# Tuning a minibinder against a COQ10 START domain

The target is a coenzyme Q-binding protein COQ10 START domain-containing protein from Anaerolineales, and the sequence used here may be just one domain of it.

Target sequence: MEFRGSVAVAADQTAVWHILTTPSLVSQCTPRLQGWAALETDAQFQLKFTWGRGSSTVIIPLVLIWQTVTPPTYLQWQGQAQMGSTAVPLQGDFHLSTSDTRQTNLTFSAQLNPPNKFIGHMIQNTAPRLIEHFFNCFKKTVEAV

Starting binder, 67 residues: DDEKVEKLFKEFRKDDFDDEDAPVLRALKALLSGDFDDEDLPPVDLQEVLDSPLFKKFAEKFEEYMA

Computed backbone of the complex, before any changes:
Amino acid sequence: MEFRGSVAVAADQTAVWHILTTPSLVSQCTPRLQGWAALETDAQFQLKFTWGRGSSTVIIPLVLIWQTVTPPTYLQWQGQAQMGSTAVPLQGDFHLSTSDTRQTNLTFSAQLNPPNKFIGHMIQNTAPRLIEHFFNCFKKTVEAV
Amino acid sequence: DDEKVEKLFKEFRKDDFDDEDAPVLRALKALLSGDFDDEDLPPVDLQEVLDSPLFKKFAEKFEEYMA
């Protein structure tokens, strides 16, 4: 299954790239993120997402790896989300391009193979709202700098 | 299709699962619909549910119904 999105940011490409590739800044726009940590390298990260609240809280660990980084244009990543004992591999990228104005276009894609149709439907019903929230927050954050 | 998913859960409760499974099935339905308001989520350990034989049975039935 595949997800795509794009946003136009009223900032130069270097500013957009800096925030996109600064985990302490970009994480502030990541919904449901309980915490994150850099692992052994500056390109590997442990993320923890929450579902529910209080005694019903579920934590979904995700390991994310920056695979190809071409500043200030392209970031390819891959990861693995742990849903119980089931691992869900995912991969994707971010592309930056400059329009004719002082505006940067950020394009996102992600691909994953859910292990069954239930997990596939769950992801399909939740991911678009999380992606939209991220892009709205990211745009506001960059434009406020 | 949300209506198709709702129908499936009604059929599952009646024919394929015991009344004792109802809290787990409500949690799975909330998870599938993306309606994860904390106030409506039943008190179950979803990580244990996702690893359980019950979930494997549910996921199998779900695949058959949505095929």

The target's site combines a helical stretch from K117 to L130, strand residues such as W51, V58 and M83, and loops carrying R32, R53, G84, S85 and N116. All structures here are models, and every effect on binding is predicted from them rather than measured.

Each variant is built on the running best and compared with it. Replacements always refer to the binder.

## Variant 1: L31E

Here is the predicted call for L31E: binding is down. L31, in the binder's second helix, rests against the target's W51, F118 and M122. With glutamate there, the model cannot place the binder with confidence. The likely problem is a charge pushed among aromatic and sulfur-containing side chains that do little to compensate it. Leucine stays.

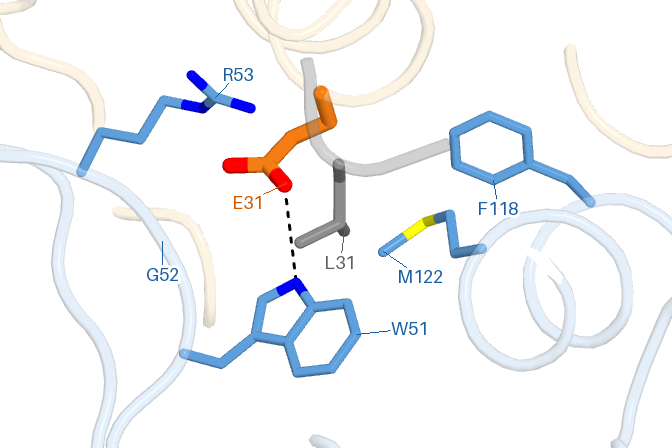
L31E beside the target's W51, F118 and M122, with the old side chain in gray, the new one in orange and target residues in blue. Here and below, any dashes link polar atoms that lie close in one sampled model; some don't hold up in repeat predictions, and the text doesn't count them.

## Variant 2: S33T

The S33T variant of the binder is predicted to keep its affinity. S33, also in helix 2, only grazes the target's N125. Threonine makes a backbone hydrogen bond to the target's R129, and the binder's L32 gains contact with M122. These additions bring no clear benefit, so serine stays.

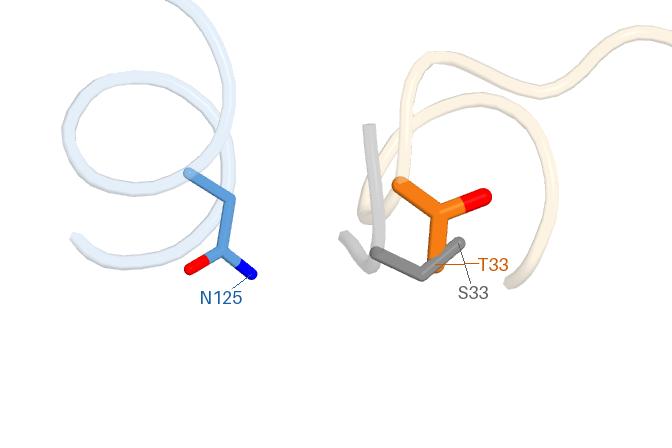
S33T near the target's N125.

## Variant 3: L28I

Carrying L28I, the binder is predicted to be no different from the running best. Both side chains lie against the target's F118 from helix 2, suggesting that either hydrophobic shape serves. Nearby, the binder's L31 trades packing on the target's W51 for a backbone hydrogen bond, and its D35 pairs with R53. The replacement is not kept.

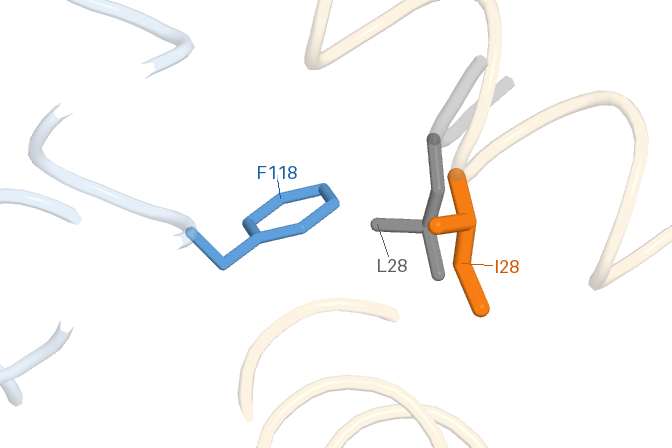
L28I next to the target's F118.

## Variant 4: E63D

E63D is expected to improve binding. In helix 4, E63 leans on the target's K117. Aspartate keeps that contact, adds one with N116 and hydrogen bonds to the backbone of K117, while the binder's L32 picks up M122. The charge is unchanged, so the gain plausibly comes from better placement of the polar group. This becomes the running best.

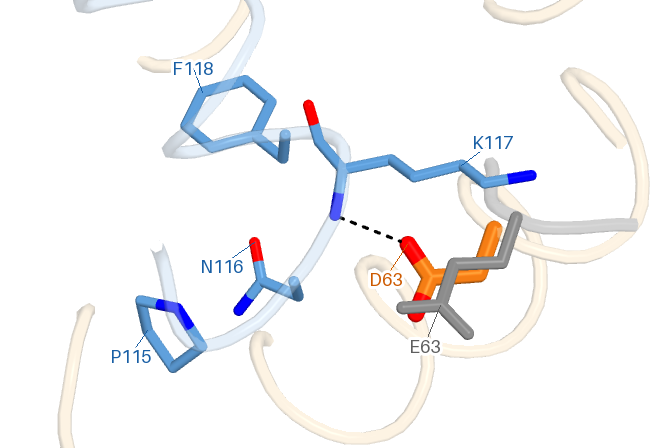
E63D with the target's P115, N116, K117 and F118.

## Variant 5: V44I, L46Y, L50F and F55Y

Variant V44I/L46Y/L50F/F55Y, modelled against the target: a gain in affinity. Loop position 44 goes from faint contact to nothing steady, and Y46 in helix 3 meets the target's V58 as leucine did.

The larger changes lie further along. In helix 3, L50 touches the target's M83, whereas F50 also reaches I60 and I119. In helix 4, Y55 keeps the old ring's contact with the target's F118 and adds a hydrogen bond to N116. Fuller hydrophobic packing and a new polar link are both plausible contributors, but neither is tested alone. All four replacements carry forward.

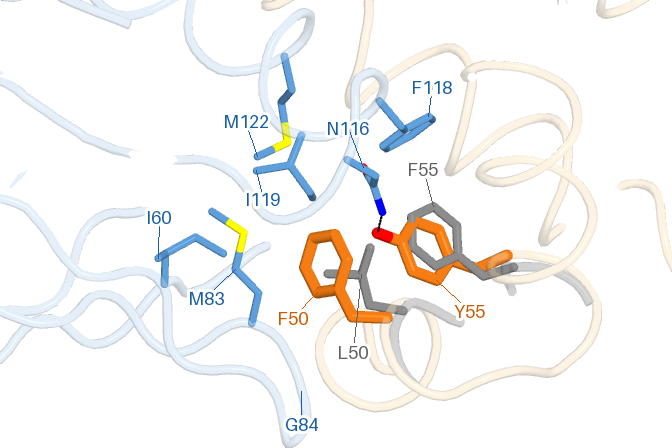
L50F and F55Y among the target's I60, M83, N116, F118, I119 and M122.

## Variant 6: A22E

Once A22E is in the sequence, predicted affinity is unchanged. This helix 2 position has no lasting contact with the target as either alanine or glutamate, so the new charge presumably has little to act on. Alanine stays.

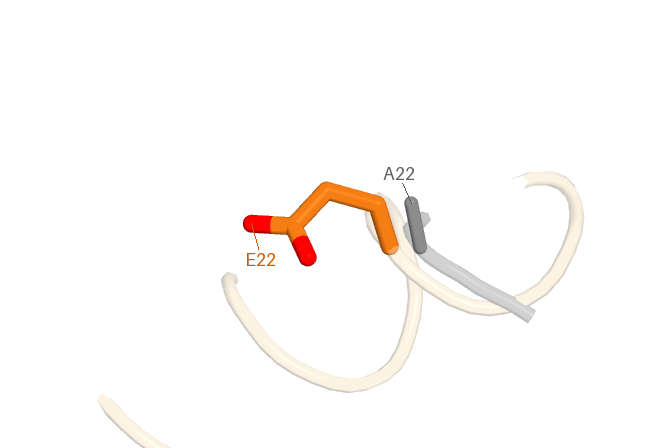
A22E, with no target residue close enough to be drawn.

## Variant 7: L32F, D35P, Y55L and A67Y

Here is the computed call for L32F, D35P, Y55L and A67Y: binding is sharply down. No reliable bound structure emerges. In the running best, L32 in helix 2 sits against the target's F118 and H121, and Y55 engages N116 and F118. Loop residues D35 and A67 make little or no contact.

Leucine at 55 cannot make tyrosine's hydrogen bond, phenylalanine at 32 could crowd its neighbours, and proline could reshape the loop. The cause cannot be singled out, and all four are dropped.

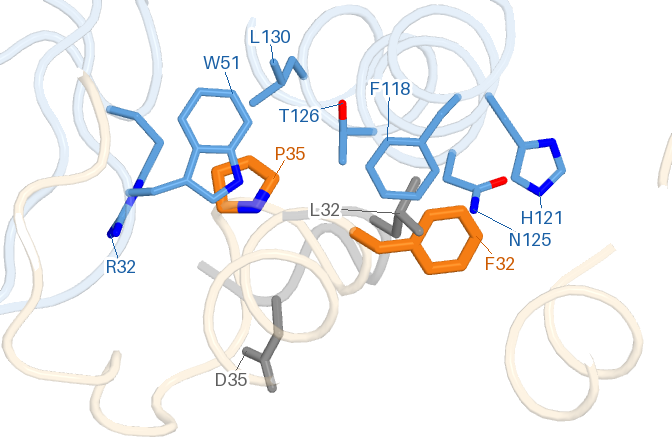
L32F and D35P with the target's R32, W51, F118, H121 and N125.

## Variant 8: D37N

The D37N variant is predicted to keep its affinity. The binder's loop residue D37 forms salt bridges with the target's R32 and R53, while neutral asparagine merely brushes R32. Losing them costs nothing evident, perhaps because water competes well for charges on loops. The running best keeps aspartate.

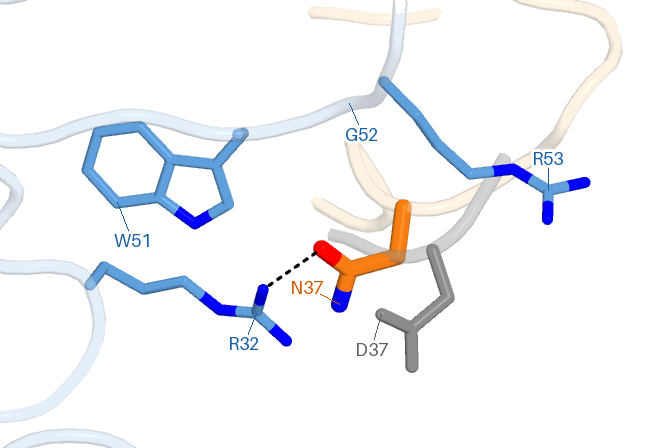
D37N near the target's R32, W51, G52 and R53.

## Variant 9: F62M and D63Q

Carrying F62M and D63Q, the binder is predicted to bind more strongly than the running best. Both helix 4 positions keep their target partners: M62 lies against K117, F118 and H121, and Q63 touches N116 and K117 and bonds to the K117 backbone. That bond evidently needs no negative charge.

Elsewhere, the binder's D2 gains a hydrogen bond to the target's N125, and its P42 loses one to S56. Flexible methionine may fit better than a rigid ring, but the contacts do not settle why the pair helps. Both replacements join the running best.

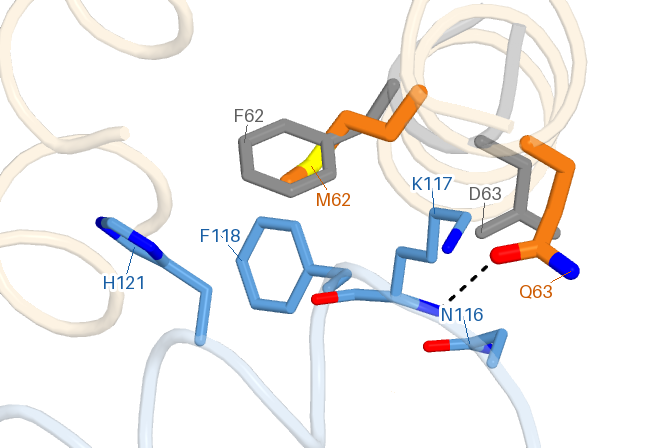
F62M and D63Q beside the target's N116, K117, F118 and H121.

## Variant 10: F50Y and A59R

F50Y with A59R is expected to weaken binding greatly. The model finds no convincing way to seat this variant. F50 had nestled among the target's M83, I119 and M122, where an added hydroxyl may lack a partner. A59, in helix 4, only skimmed N116 and F118, and arginine would bring bulk and positive charge near the target's K117. Either could be responsible, and neither is kept.

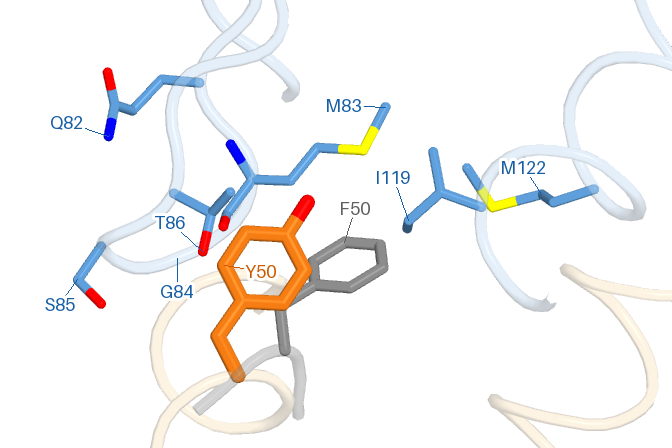
F50Y, laid onto the earlier design's pose, with the target's M83, G84, I119 and M122.

## Variant 11: V5I, L28I, L32A and Q63D

Variant V5I/L28I/L32A/Q63D, modelled against the target: no change in affinity. I5 in helix 1 still touches the target's H121, and I28 still meets F118. A32 gives up H121 but retains F118 and the backbone hydrogen bond to N125. D63 keeps its bond to the K117 backbone, though it no longer packs against that residue.

Position 32 therefore seems able to shrink, unless the other replacements mask a cost. None is carried forward.

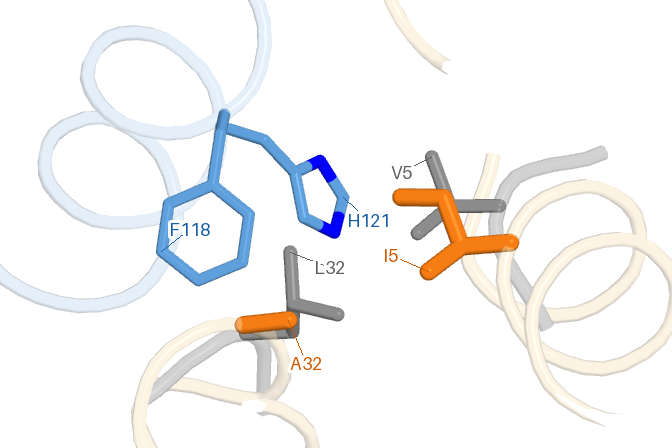
L32A and V5I next to the target's F118 and H121.

## Variant 12: D2N and Q47E

Once D2N and Q47E are in the sequence, predicted affinity is lower. N2, in helix 1, preserves aspartate's hydrogen bonds to the target's H121 and N125. Q47, in helix 3, bonds to the target's backbone at I59, Q82 and G84, but E47 only rests against G84.

Glutamine's amide can donate hydrogen bonds to backbone carbonyls, which a carboxylate cannot. That makes Q47E the likelier cause, though it is not tested alone. Both are dropped.

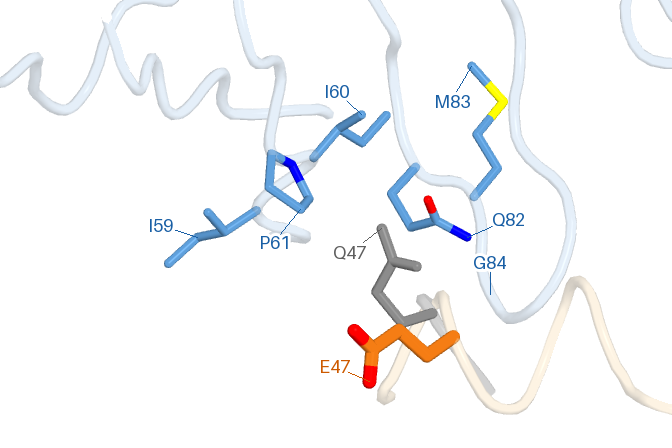
Q47E with the target's I59, I60, P61, Q82, M83 and G84.

## Variant 13: M66E

Here is the predicted call for M66E: binding is down. Near the binder's C-terminus, M66 lies along the target's K117 and makes a backbone hydrogen bond to it. Glutamate keeps both interactions and adds a hydrogen bond to H121.

However, the binder's D2 loses its bond to the target's N125, its D37 loses R32, and its Q63 stops packing on N116. The local gain may come at the expense of the overall fit. Methionine stays.

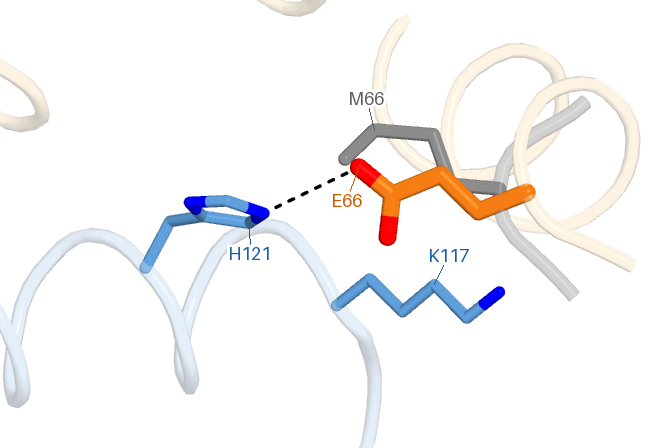
M66E beside the target's K117 and H121.

## Variant 14: L32H and Q47W

The L32H/Q47W variant is predicted to lose a great deal of affinity. Its position on the target becomes uncertain. Histidine puts a polar ring where leucine met the target's F118 and H121, and tryptophan replaces the amide that bonded to the backbone of I59, Q82 and G84. Either change could disrupt the fit, and both are discarded.

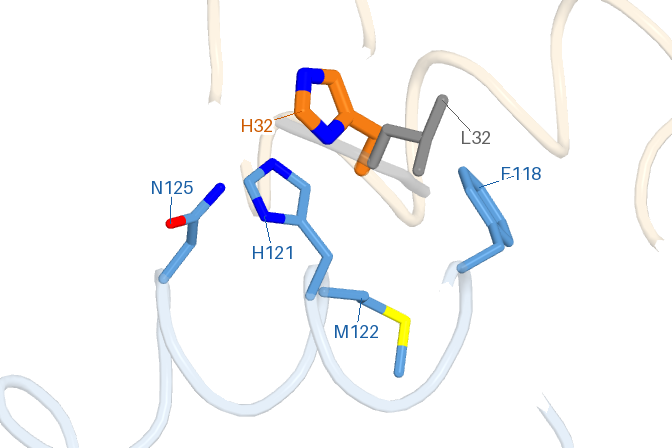
L32H near the target's F118, H121, M122 and N125.

## Variant 15: L28A

Carrying L28A, the binder is predicted to bind more weakly than the running best. Alanine still touches the target's F118, but a methyl group offers much less surface than leucine. Since isoleucine is tolerated here, hydrophobic bulk appears to matter more than exact branching. Leucine stays.

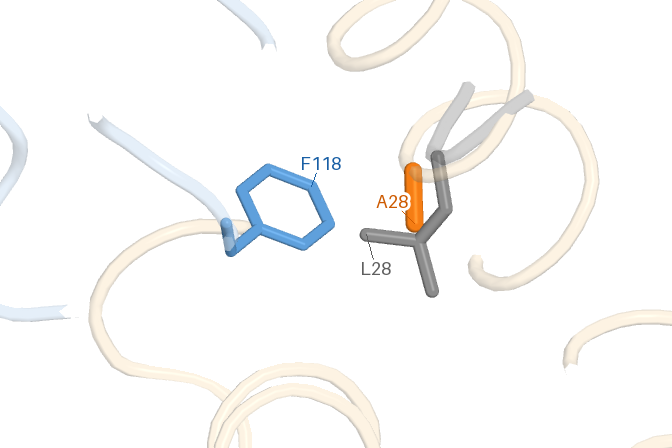
L28A next to the target's F118.

## Variant 16: F58E and M66F

F58E with M66F is expected to weaken binding severely. The model yields no dependable complex. F58, in helix 4, had packed against the target's F118, and M66 against K117. A charge beside F118 recalls L31E and is a natural suspect, but the rigid ring at 66 may also contribute. Neither is kept.

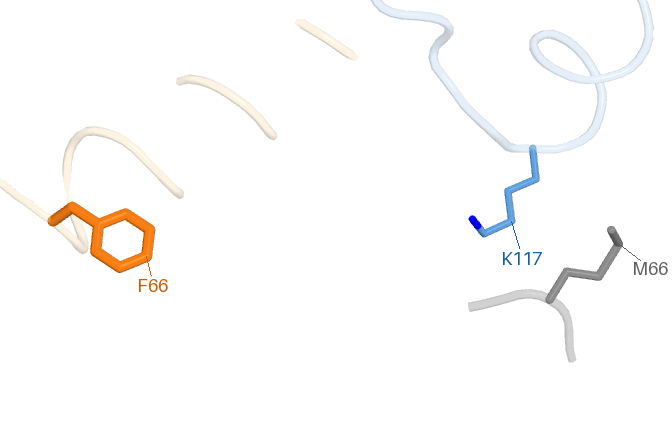
M66F, laid onto the earlier design's pose, beside the target's K117.

## Variant 17: Q47M and M62I

Variant Q47M/M62I, modelled against the target: a large loss in affinity. Methionine at 47 makes none of glutamine's hydrogen bonds and only brushes the target's I59 and G84. Isoleucine at 62 keeps K117 and F118 but no longer reaches H121, and the binder's D2 loses its bond to H121 too. With contacts lost in both regions, the blame may be shared. The running best stands.

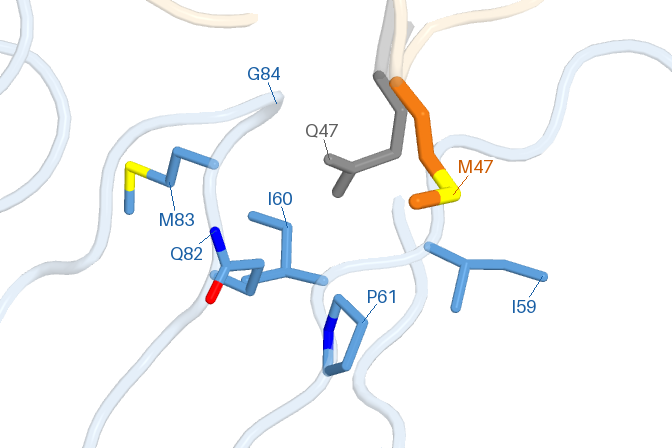
Q47M with the target's I59, Q82, M83 and G84.

## Variant 18: Y46M and M62N

Once Y46M and M62N are in the sequence, predicted affinity is far lower. The binder has no trustworthy placement. Y46 had covered the target's V58, and M62 had spanned K117, F118 and H121. Methionine keeps position 46 hydrophobic, whereas asparagine makes 62 short and polar. The latter looks more disruptive, but that remains an inference. Both are dropped.

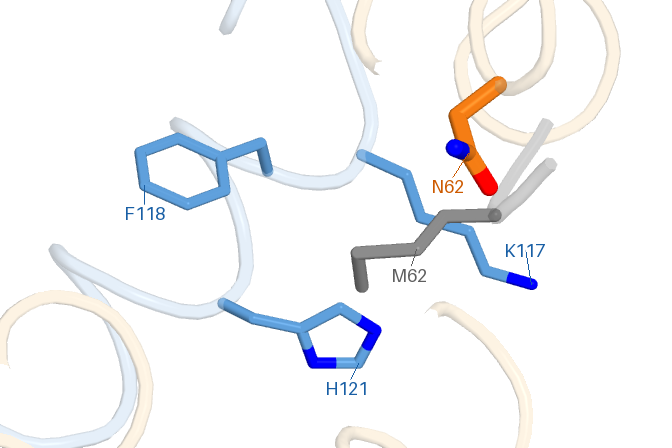
M62N beside the target's K117, F118 and H121.

## Variant 19: D51W and F58L

Here is the computed call for D51W and F58L: binding is far down. The binder's D51, in helix 3, hydrogen bonds to both the side chain and backbone of the target's S85. Tryptophan still lies against G84 and S85 but loses those bonds. L58 keeps contact with the target's F118, using a smaller side chain.

The binder's Q47 also loses its bond to I59, and its F50 loses M122. This suggests that helix 3 is unsettled, though F58L may contribute. Neither is kept.

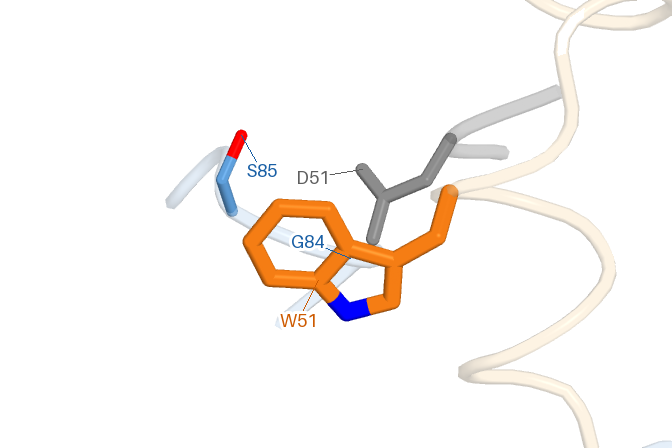
D51W against the target's G84 and S85.

## The final design

The overall best is variant 9, which differs from the start by V44I, L46Y, L50F, F55Y, F62M and E63Q. It is predicted to bind far better than the starting design, with a confidently modelled interface.

Final sequence: DDEKVEKLFKEFRKDDFDDEDAPVLRALKALLSGDFDDEDLPPIDYQEVFDSPLYKKFAEKMQEYMA

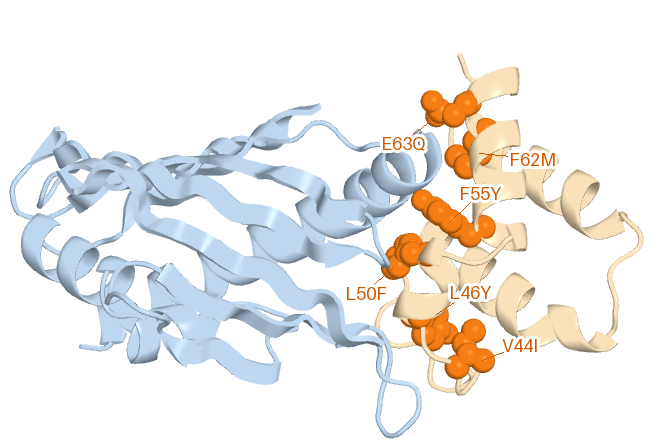
The final complex, with the target in pale blue, the binder in pale orange and side chains that differ from the start as orange spheres.

## What this target wants

The predictions favor a hydrophobic surround for the target's F118, supplied by the binder's L28, L31, L32, Y55, F58 and M62. Position 28 needs the bulk of leucine or isoleucine, and 31 does better with leucine than with a charge. The best design extends this packing with F50 against the target's M83, I119 and M122, and Y46 against V58. Its F36, never varied, covers W51, T126 and L130.

Around that core, the predictions favor well-placed polar groups: the binder's Q47 for the target's backbone at I59, Q82 and G84, D51 for S85, Y55 for N116, and glutamine or aspartate at 63 for the K117 backbone. Apart from position 63, this evidence comes from combined replacements, so it is less certain.

The changes to avoid are those that put charge or polarity into the hydrophobic patch, trim position 28, replace M66 with glutamate, or remove the hydrogen-bonding groups at 47 and 51. The replacements tried at 22, 33 and 37 make little predicted difference, even when they add a hydrogen bond or remove salt bridges.